# Designing a minibinder against a bacterial DUF1569 protein

An arginine in a surface loop marks this site on a bacterial DUF1569 domain-containing protein. The starting binder, 87 residues long, meets it with side chains from two helices.

Target sequence: MIGDLVQTYLFALKKAVQNPPYPQPNWGNMDFQNMIEHLKITFDMLFKDIKCVTPAEKLPRQQAFLRSDRAMPQNFKTPLLPQDPLPHKFENPAEAINQLEKSCDRYLTFWRENPEANVMNPIFGELDQEMWFRFHIKHLNHHFAQFSIVVENS

Starting binder: SKEKLEKILEKVYRAMKKIIKGDPDAFEDLNDYYLDFYITLEEEGKFDKKTRKLLQKASKITDNSDKLTEEQEKKVMKLLKKIIKEQ

In silico complex, binder last:
């Protein structure tokens, strides 16, 4: 189930917080808390009124990427990602994880209540539940690789 | 079709040559052409596990680099040609 897999990622983040020092990035300028807060923003994106920035003629390729087994590359370019991370919003990484968990719960509840919905993704266009899930898994795996975080029970 | 895949392969080759000559913006084009290859195989119902593995291996050679060598270009071409030959 989609919810069970999301919980395995949340568990890995909670475990990392309990075993200092915090994970360090292998590339880029994010710290551990920046990454957690970035993941939260991405899960909240489902509920934002955001326009797609991808030209219509490129959308079939972007959606094919989501269907593929290809990981997000480290050099993935998008106009939506800032060069510098945002300042910390929450007091510490543990609070940031609590807030991420709330966003994941809201995300899962939406799809449970609206299983046939299509919702605009600003990069990939109108996506159903399966395609949104593929996006989040590729994105989670990208940042987990960035911080060398292992997901157990996969 | 085999002919359509060969046309896409030519575009892949030309994008890689631009990257080797120092135009890293051609990585975006290269990515598009990998996806065109994927779409073509998917539309024709010819996208089995072996073919998926070959295409993934080819894209992995180029995914985490800001440069590309002649040796890497040859490896990618060999993998994609193998997919086409088995069609």
């Amino acid at each position: 189930m989609i919810g069970d897999l999301v919980q395995t990622y949340l568990f890995a983040l909670k475990k990392a917080v309990q075993n200092p020092p915090y994970p360090q990035p292998n590339w880029g300028n994010m710290d551990f808390q920046n990454m957690i807060e970035h993941l939260k923003i991405t899960f909240d994106m489902l509920f934002k009124d955001i326009k797609c920035v991808t030209p219509a003629e490129k959308l079939p390729r972007q959606q094919a990427f989501l269907r593929s087994d290809r990981a997000m590359p480290q050099n993935f370019k998008t106009p939506l990602l800032p060069q510098d991370p945002l300042p910390h919003k929450f007091e510490n990484p543990a609070e940031a994880i609590n807030q991420l968990e709330k966003s994941c719960d809201r995300y899962l509840t939406f799809w449970r209540e609206n299983p046939e919905a299509n919702v605009m993704n600003p990069i990939f266009g109108e996506l159903d539940q399966e395609m949104w899930f593929r996006f989040h898994i590729k994105h989670l795996n990208h940042h987990f690789a960035q911080f060398s975080i292992v997901v157990e029970n996969s | 079709s085999k002919e359509k895949l060969e046309k896409i392969l030519e575009k892949v080759y030309r994008a890689m040559k631009k990257i080797i000559k120092g135009d890293p913006d051609a990585f975006e084009d290269l990515n598009d052409y990998y996806l065109d290859f994927y779409i073509t195989l998917e539309e024709e119902g010819k996208f089995d596990k072996k073919t998926r593995k070959l295409l993934q291996k080819a894209s992995k050679i180029t995914d985490n680099s800001d440069k590309l060598t002649e040796e890497q270009e040859k490896k990618v071409m060999k993998l994609l040609k193998k997919i086409i030959k088995e069609q």

That arginine is the target's Arg70, and just before its loop lies a helix bearing Lys58, Arg61, Ala64 and Arg67. All structures and binding outcomes here come from computer prediction, not measurement. Changes are always to the binder, and each design is built on and compared with the incumbent, the best so far.

1. Is Asp32Gln + Leu35Trp + Asn64Phe predicted to improve on the incumbent? No, it is a step backward. In helix 2, Gln32 removes the charge that pairs with the target's Lys58 and Arg61, while Trp35 adds bulk where leucine rests against the target's Arg61 and Phe65. In helix 3, Phe64 cannot make asparagine's hydrogen bond to the target's Gln74 backbone. Any of these could hurt, but no reliable pose emerges to distinguish them.

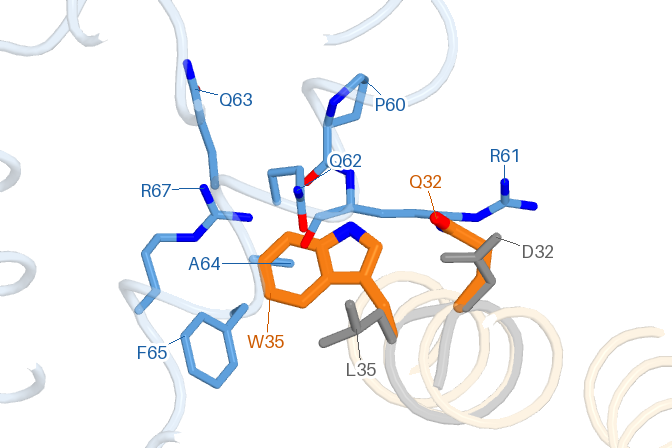
Leu35Trp and Asp32Gln, overlaid on the incumbent's pose near the target's Arg61, Ala64 and Phe65, with old side chains gray, new ones orange and target residues blue. Each close-up shows one of several predicted models, with close polar atoms joined by dashes; some don't hold up in repeat predictions, and the text doesn't count them.

2. After Asp25Gln + Asp32Trp, does predicted binding go down? Yes, it does, and the binder's placement becomes uncertain. Asp25 has no steady contact to lose, so suspicion falls on Trp32, which cannot form salt bridges with the target's Lys58 and Arg61. Both changes, though, remove negative charge near a positive site.

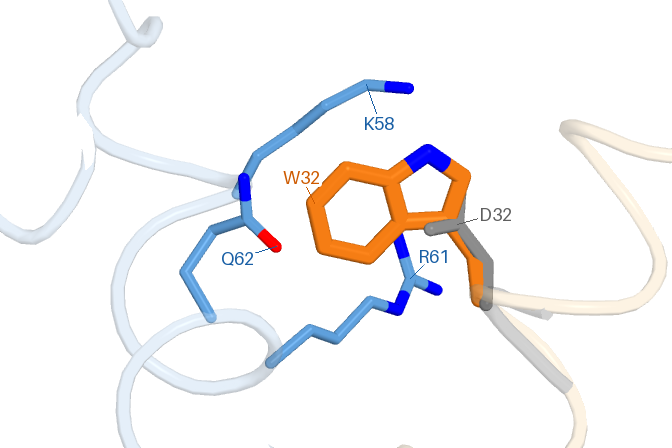
Asp32Trp, overlaid on the incumbent's pose beside the target's Lys58, Arg61 and Gln62.

3. Might Gln56Asn + Asn64Lys be expected to bind more poorly? No, it should bind far better, and it becomes the incumbent. In helix 3, the shorter Asn56 settles against the target's Asp69, which glutamine only grazes. Lys64 gives up the hydrogen bond to the target's Gln74, but the binder's Asp63 now bonds to that residue backbone to backbone. The binder's Tyr38 gains contact with the target's Ala64, while Asp32 loses its bridge to Arg61. A better seating of the whole binder may explain the gain, which neither change can claim alone.

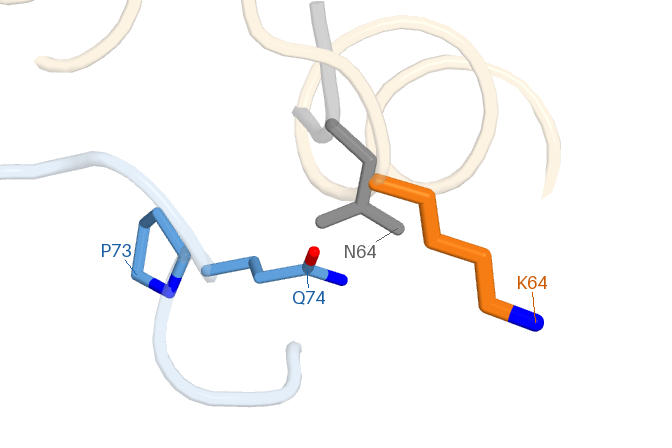
Asn64Lys beside the target's Pro73 and Gln74.

4. Would Asn31Tyr + Tyr38Phe strengthen the modelled grip? No, it weakens it greatly. In helix 2, Tyr31 reaches the target's Asn75 and Phe76 but abandons asparagine's hydrogen bond to Arg70. Phe38 keeps the contacts with the target's Ala64 and Ser68 and adds Arg67, and the binder's Arg52 gains a salt bridge to Asp69. The lost bond to Arg70 is the likeliest cost, and the new contacts do not appear to repay it.

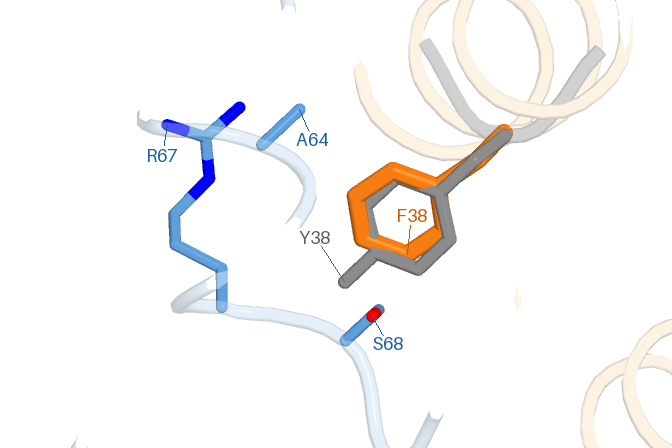
Tyr38Phe with the target's Ala64, Arg67 and Ser68.

5. What is the computed verdict on Asn31Tyr + Ser65Ala + Lys75Arg? Strongly unfavorable: binding is much weaker, with no dependable pose. The binder's Ser65, in a loop, bonds to the target's Asn75 through backbone, and its Lys75, in helix 4, has no regular partner. Tyr31 is common to this setback and the previous one, suggesting that the target's Arg70 prefers a small polar neighbor there.

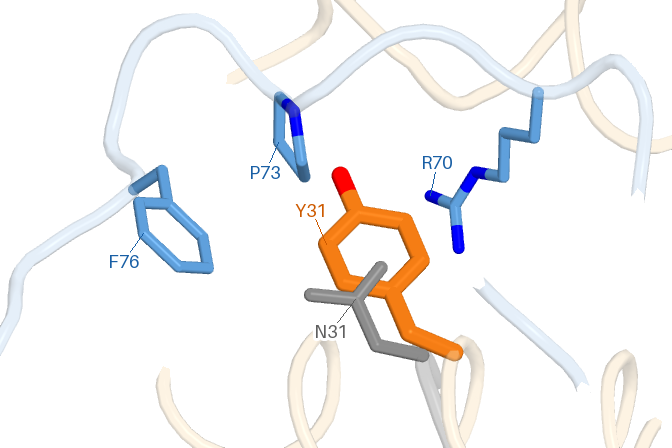
Asn31Tyr among the target's Arg70, Pro73 and Phe76.

6. Does Glu28Trp + Leu35Gln come out ahead in the prediction? No, it falls far behind and finds no convincing pose. In the incumbent, helix 2's Glu28 pairs with the target's Lys58 and leans on Phe76. Tryptophan forfeits that charge, while Gln35 brings a polar amide to a spot beside the target's Phe65. Either could be responsible.

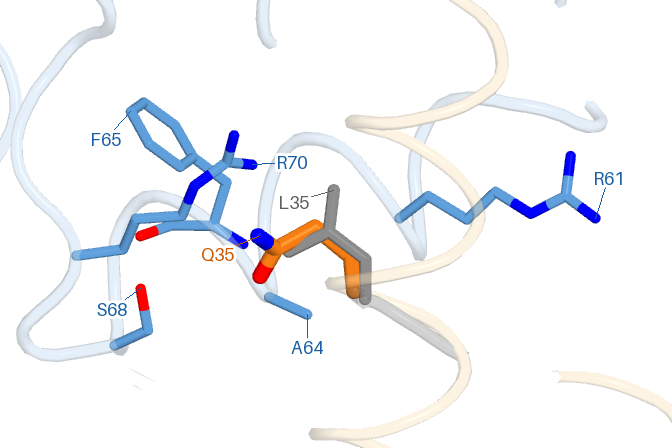
Leu35Gln near the target's Arg61, Phe65 and Arg70.

7. With Phe27Tyr + Tyr38His, does computed binding drop? No, it stays about level, and the incumbent stands. Tyr27, in helix 2, picks up the target's Asn75, and His38 lies against Ala64, Arg67 and Ser68, but the backbone bond from the binder's Asp63 to Gln74 disappears. Gains and losses may cancel. Position 38 seems able to accept another flat ring.

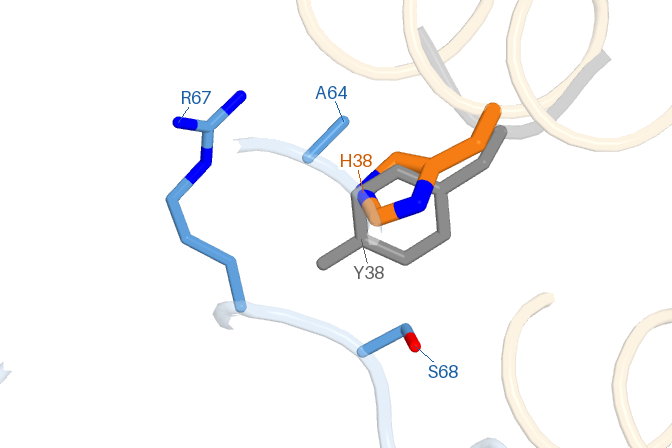
Tyr38His against the target's Ala64, Arg67 and Ser68.

8. Should we expect poorer binding from Leu35Ala + Tyr38Phe? No, better binding is expected, and both changes carry forward. Ala35 still touches the target's Arg61 but lets go of Phe65, and the binder's Ile39 leaves Arg61. Phe38 spans the target's Ala64, Arg67 and Ser68, and the binder's Arg52 bridges to Asp69. Less bulk at 35 may let the ring sit more snugly. Phe38's presence here also points to Tyr31 as the trouble in design 4.

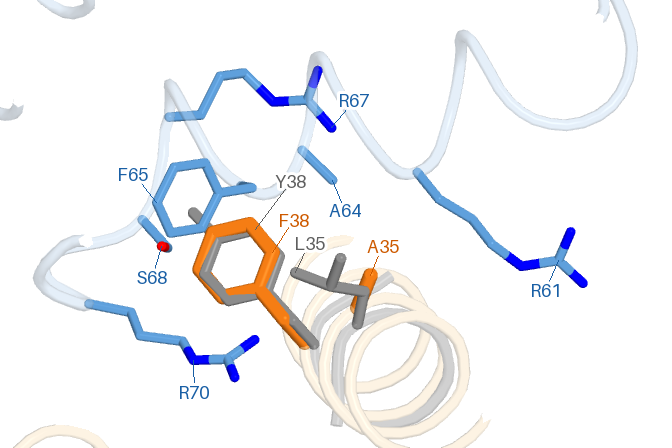
Tyr38Phe and Leu35Ala facing the target's Arg61, Ala64, Phe65 and Arg67.

9. Is Thr40Val + Ser59Thr + Asp66Thr predicted to tighten the hold? Yes, and this design takes over as incumbent. Position 40 in helix 2 and position 66 in the loop have no lasting target contact before or after. Thr59, in helix 3, rests on the target's Arg70 as serine does. Its extra methyl may improve that fit, but the contacts do not explain the gain.

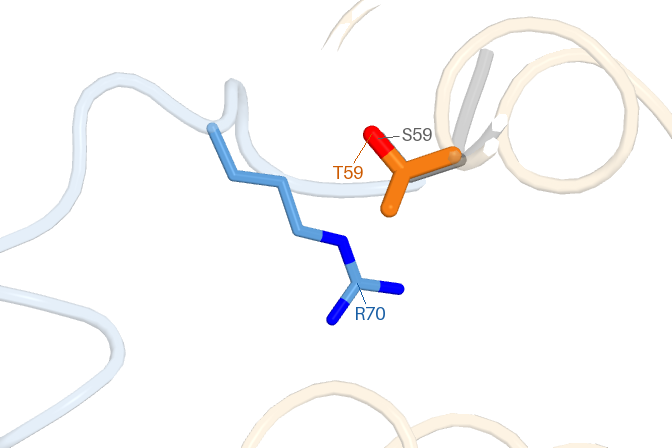
Ser59Thr beside the target's Arg70.

10. How does the prediction judge Asp32Trp + Asp63Glu? Very unfavorably, with no trustworthy pose. Trp32 sacrifices the salt bridge to the target's Lys58. The incumbent's Asp63 pairs with the target's Arg70, touches Pro73 and bonds to Gln74's backbone. Glutamate keeps the charge, but its extra length may misplace it. Since Trp32 also appears in an earlier setback, Glu63's share is unclear.

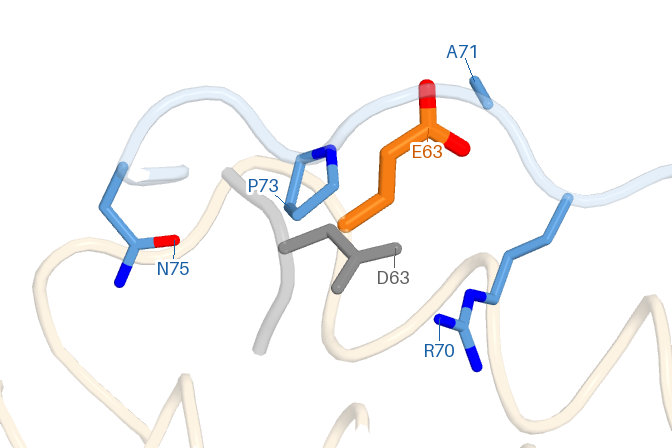
Asp63Glu near the target's Arg70, Pro73 and Asn75.

11. Is Phe38Leu + Asn56His + Lys64His a predicted advance? No, it is a long step back. Leu38 keeps the target's Ala64 and Ser68 but loses Arg67. His56 presses on the target's Asp69, which asparagine by now only brushes, and His64 stays as marginal to Gln74 as lysine. Losing the ring is a plausible cause, since a flat face suits an arginine neighbor, though the histidines may contribute.

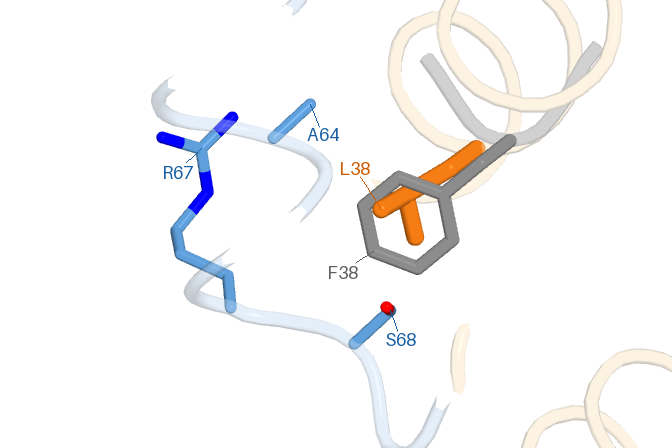
Phe38Leu with the target's Ala64, Arg67 and Ser68.

12. Does modelled binding fall after Phe27Tyr + Asp32His + Lys64Glu? Yes, it falls. Tyr27 keeps phenylalanine's contact with the target's Asn75, and Glu64 still only skims Gln74. His32 touches the target's Lys58 and Arg61 but makes no salt bridge, suggesting that filling the space cannot replace the charge. Elsewhere, the binder's Asn31 trades packing on Phe76 for Arg70, and its Ser65 loses the bond to Asn75.

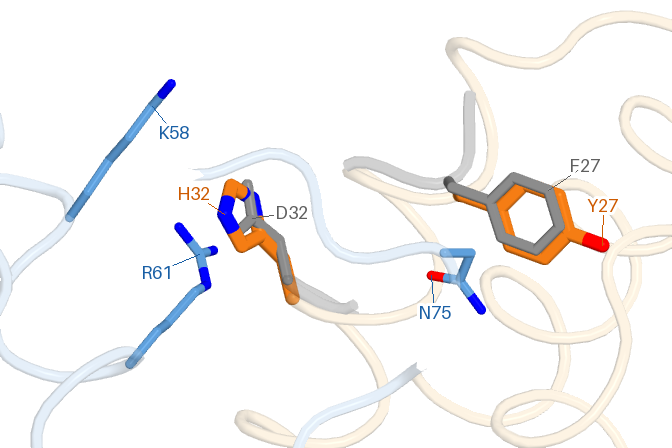
Asp32His and Phe27Tyr with the target's Lys58, Arg61 and Asn75.

13. Might Phe38Ile + Glu42Val + Asn56Thr be expected to bind worse? Yes, much worse, and no credible pose is found. The target's Arg67 stands to lose two helix 2 partners at once: the ring of Phe38 and the salt bridge from Glu42. That seems a likelier cause than replacing the peripheral Asn56.

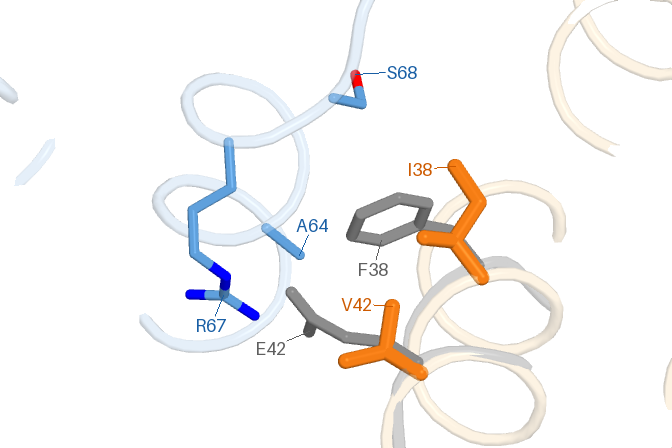
Phe38Ile and Glu42Val, overlaid on the incumbent's pose by the target's Ala64, Arg67 and Ser68.

14. Would Phe27Tyr + Tyr34Trp + Thr59Trp firm up the predicted grip? No, it loosens it sharply. Trp34, in helix 2, stays on the target's Arg70, and Trp59 spreads from Arg70 onto Asp69 and Ala71. The binder's Asp32 regains its bridge to Arg61. However, binder residues 27, 31 and 62 all lose the target's Asn75, and Asn31 also loses Phe76. Two large rings around Arg70 may pry the binder away from the rest of the loop.

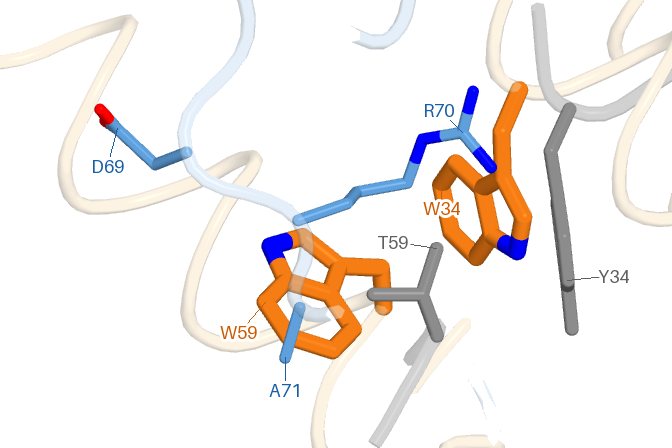
Thr59Trp and Tyr34Trp around the target's Asp69, Arg70 and Ala71.

15. What is the modelled verdict on Asp32Glu + Asp36Glu + Lys64Asn? Much weaker binding, without a settled pose. In helix 2, the incumbent's Asp32 and Asp36 pair with the target's Lys58 and Arg61 respectively. Glutamates preserve the charge, so reach may matter too. But Asn64 also undoes part of design 3, so the acids cannot be blamed alone.

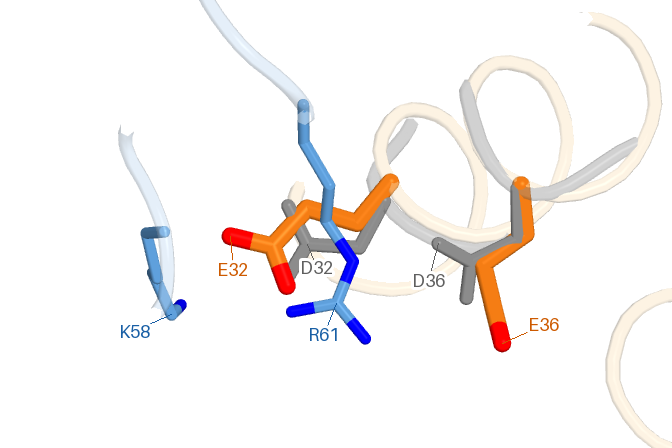
Asp32Glu and Asp36Glu, overlaid on the incumbent's pose near the target's Lys58 and Arg61.

The best overall is design 9, which has a confidently modelled interface and is predicted to bind far better than the start. It carries Leu35Ala + Tyr38Phe + Thr40Val + Gln56Asn + Ser59Thr + Asn64Lys + Asp66Thr.

Its sequence: SKEKLEKILEKVYRAMKKIIKGDPDAFEDLNDYYADFFIVLEEEGKFDKKTRKLLNKATKITDKSTKLTEEQEKKVMKLLKKIIKEQ

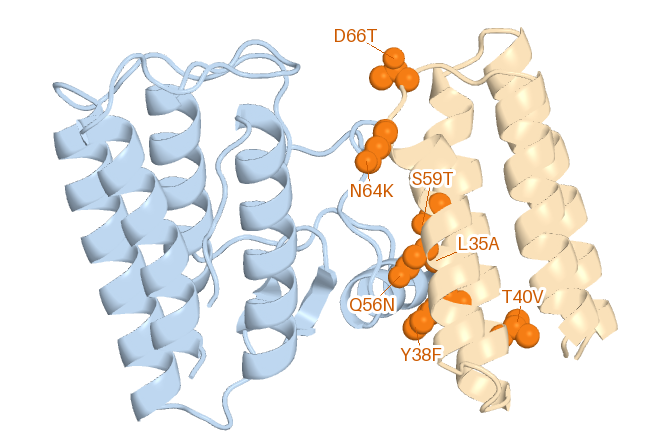
The whole final complex, with the target pale blue, the binder pale orange and side chains that differ from the start as orange spheres.

What does this target want? No change was tried alone, so the lessons rest on combinations. The predictions favor a binder whose acids meet the target's positive side chains: Asp25 for Lys77, Glu28 and Asp32 for Lys58, Asp36 for Arg61, Glu42 for Arg67 and Asp63 for Arg70. They favor a small residue at binder position 35 and a flat ring at 38, against the target's Ala64, Arg67 and Ser68. Around the target's Arg70 they favor Asn31, Tyr34 and a compact Thr59, with binder residues 62, 63 and 65 holding Gln74 and Asn75 through backbone hydrogen bonds. They disfavor neutralizing or lengthening the interface acids, putting aliphatic side chains at 38, and crowding Arg70 with larger rings.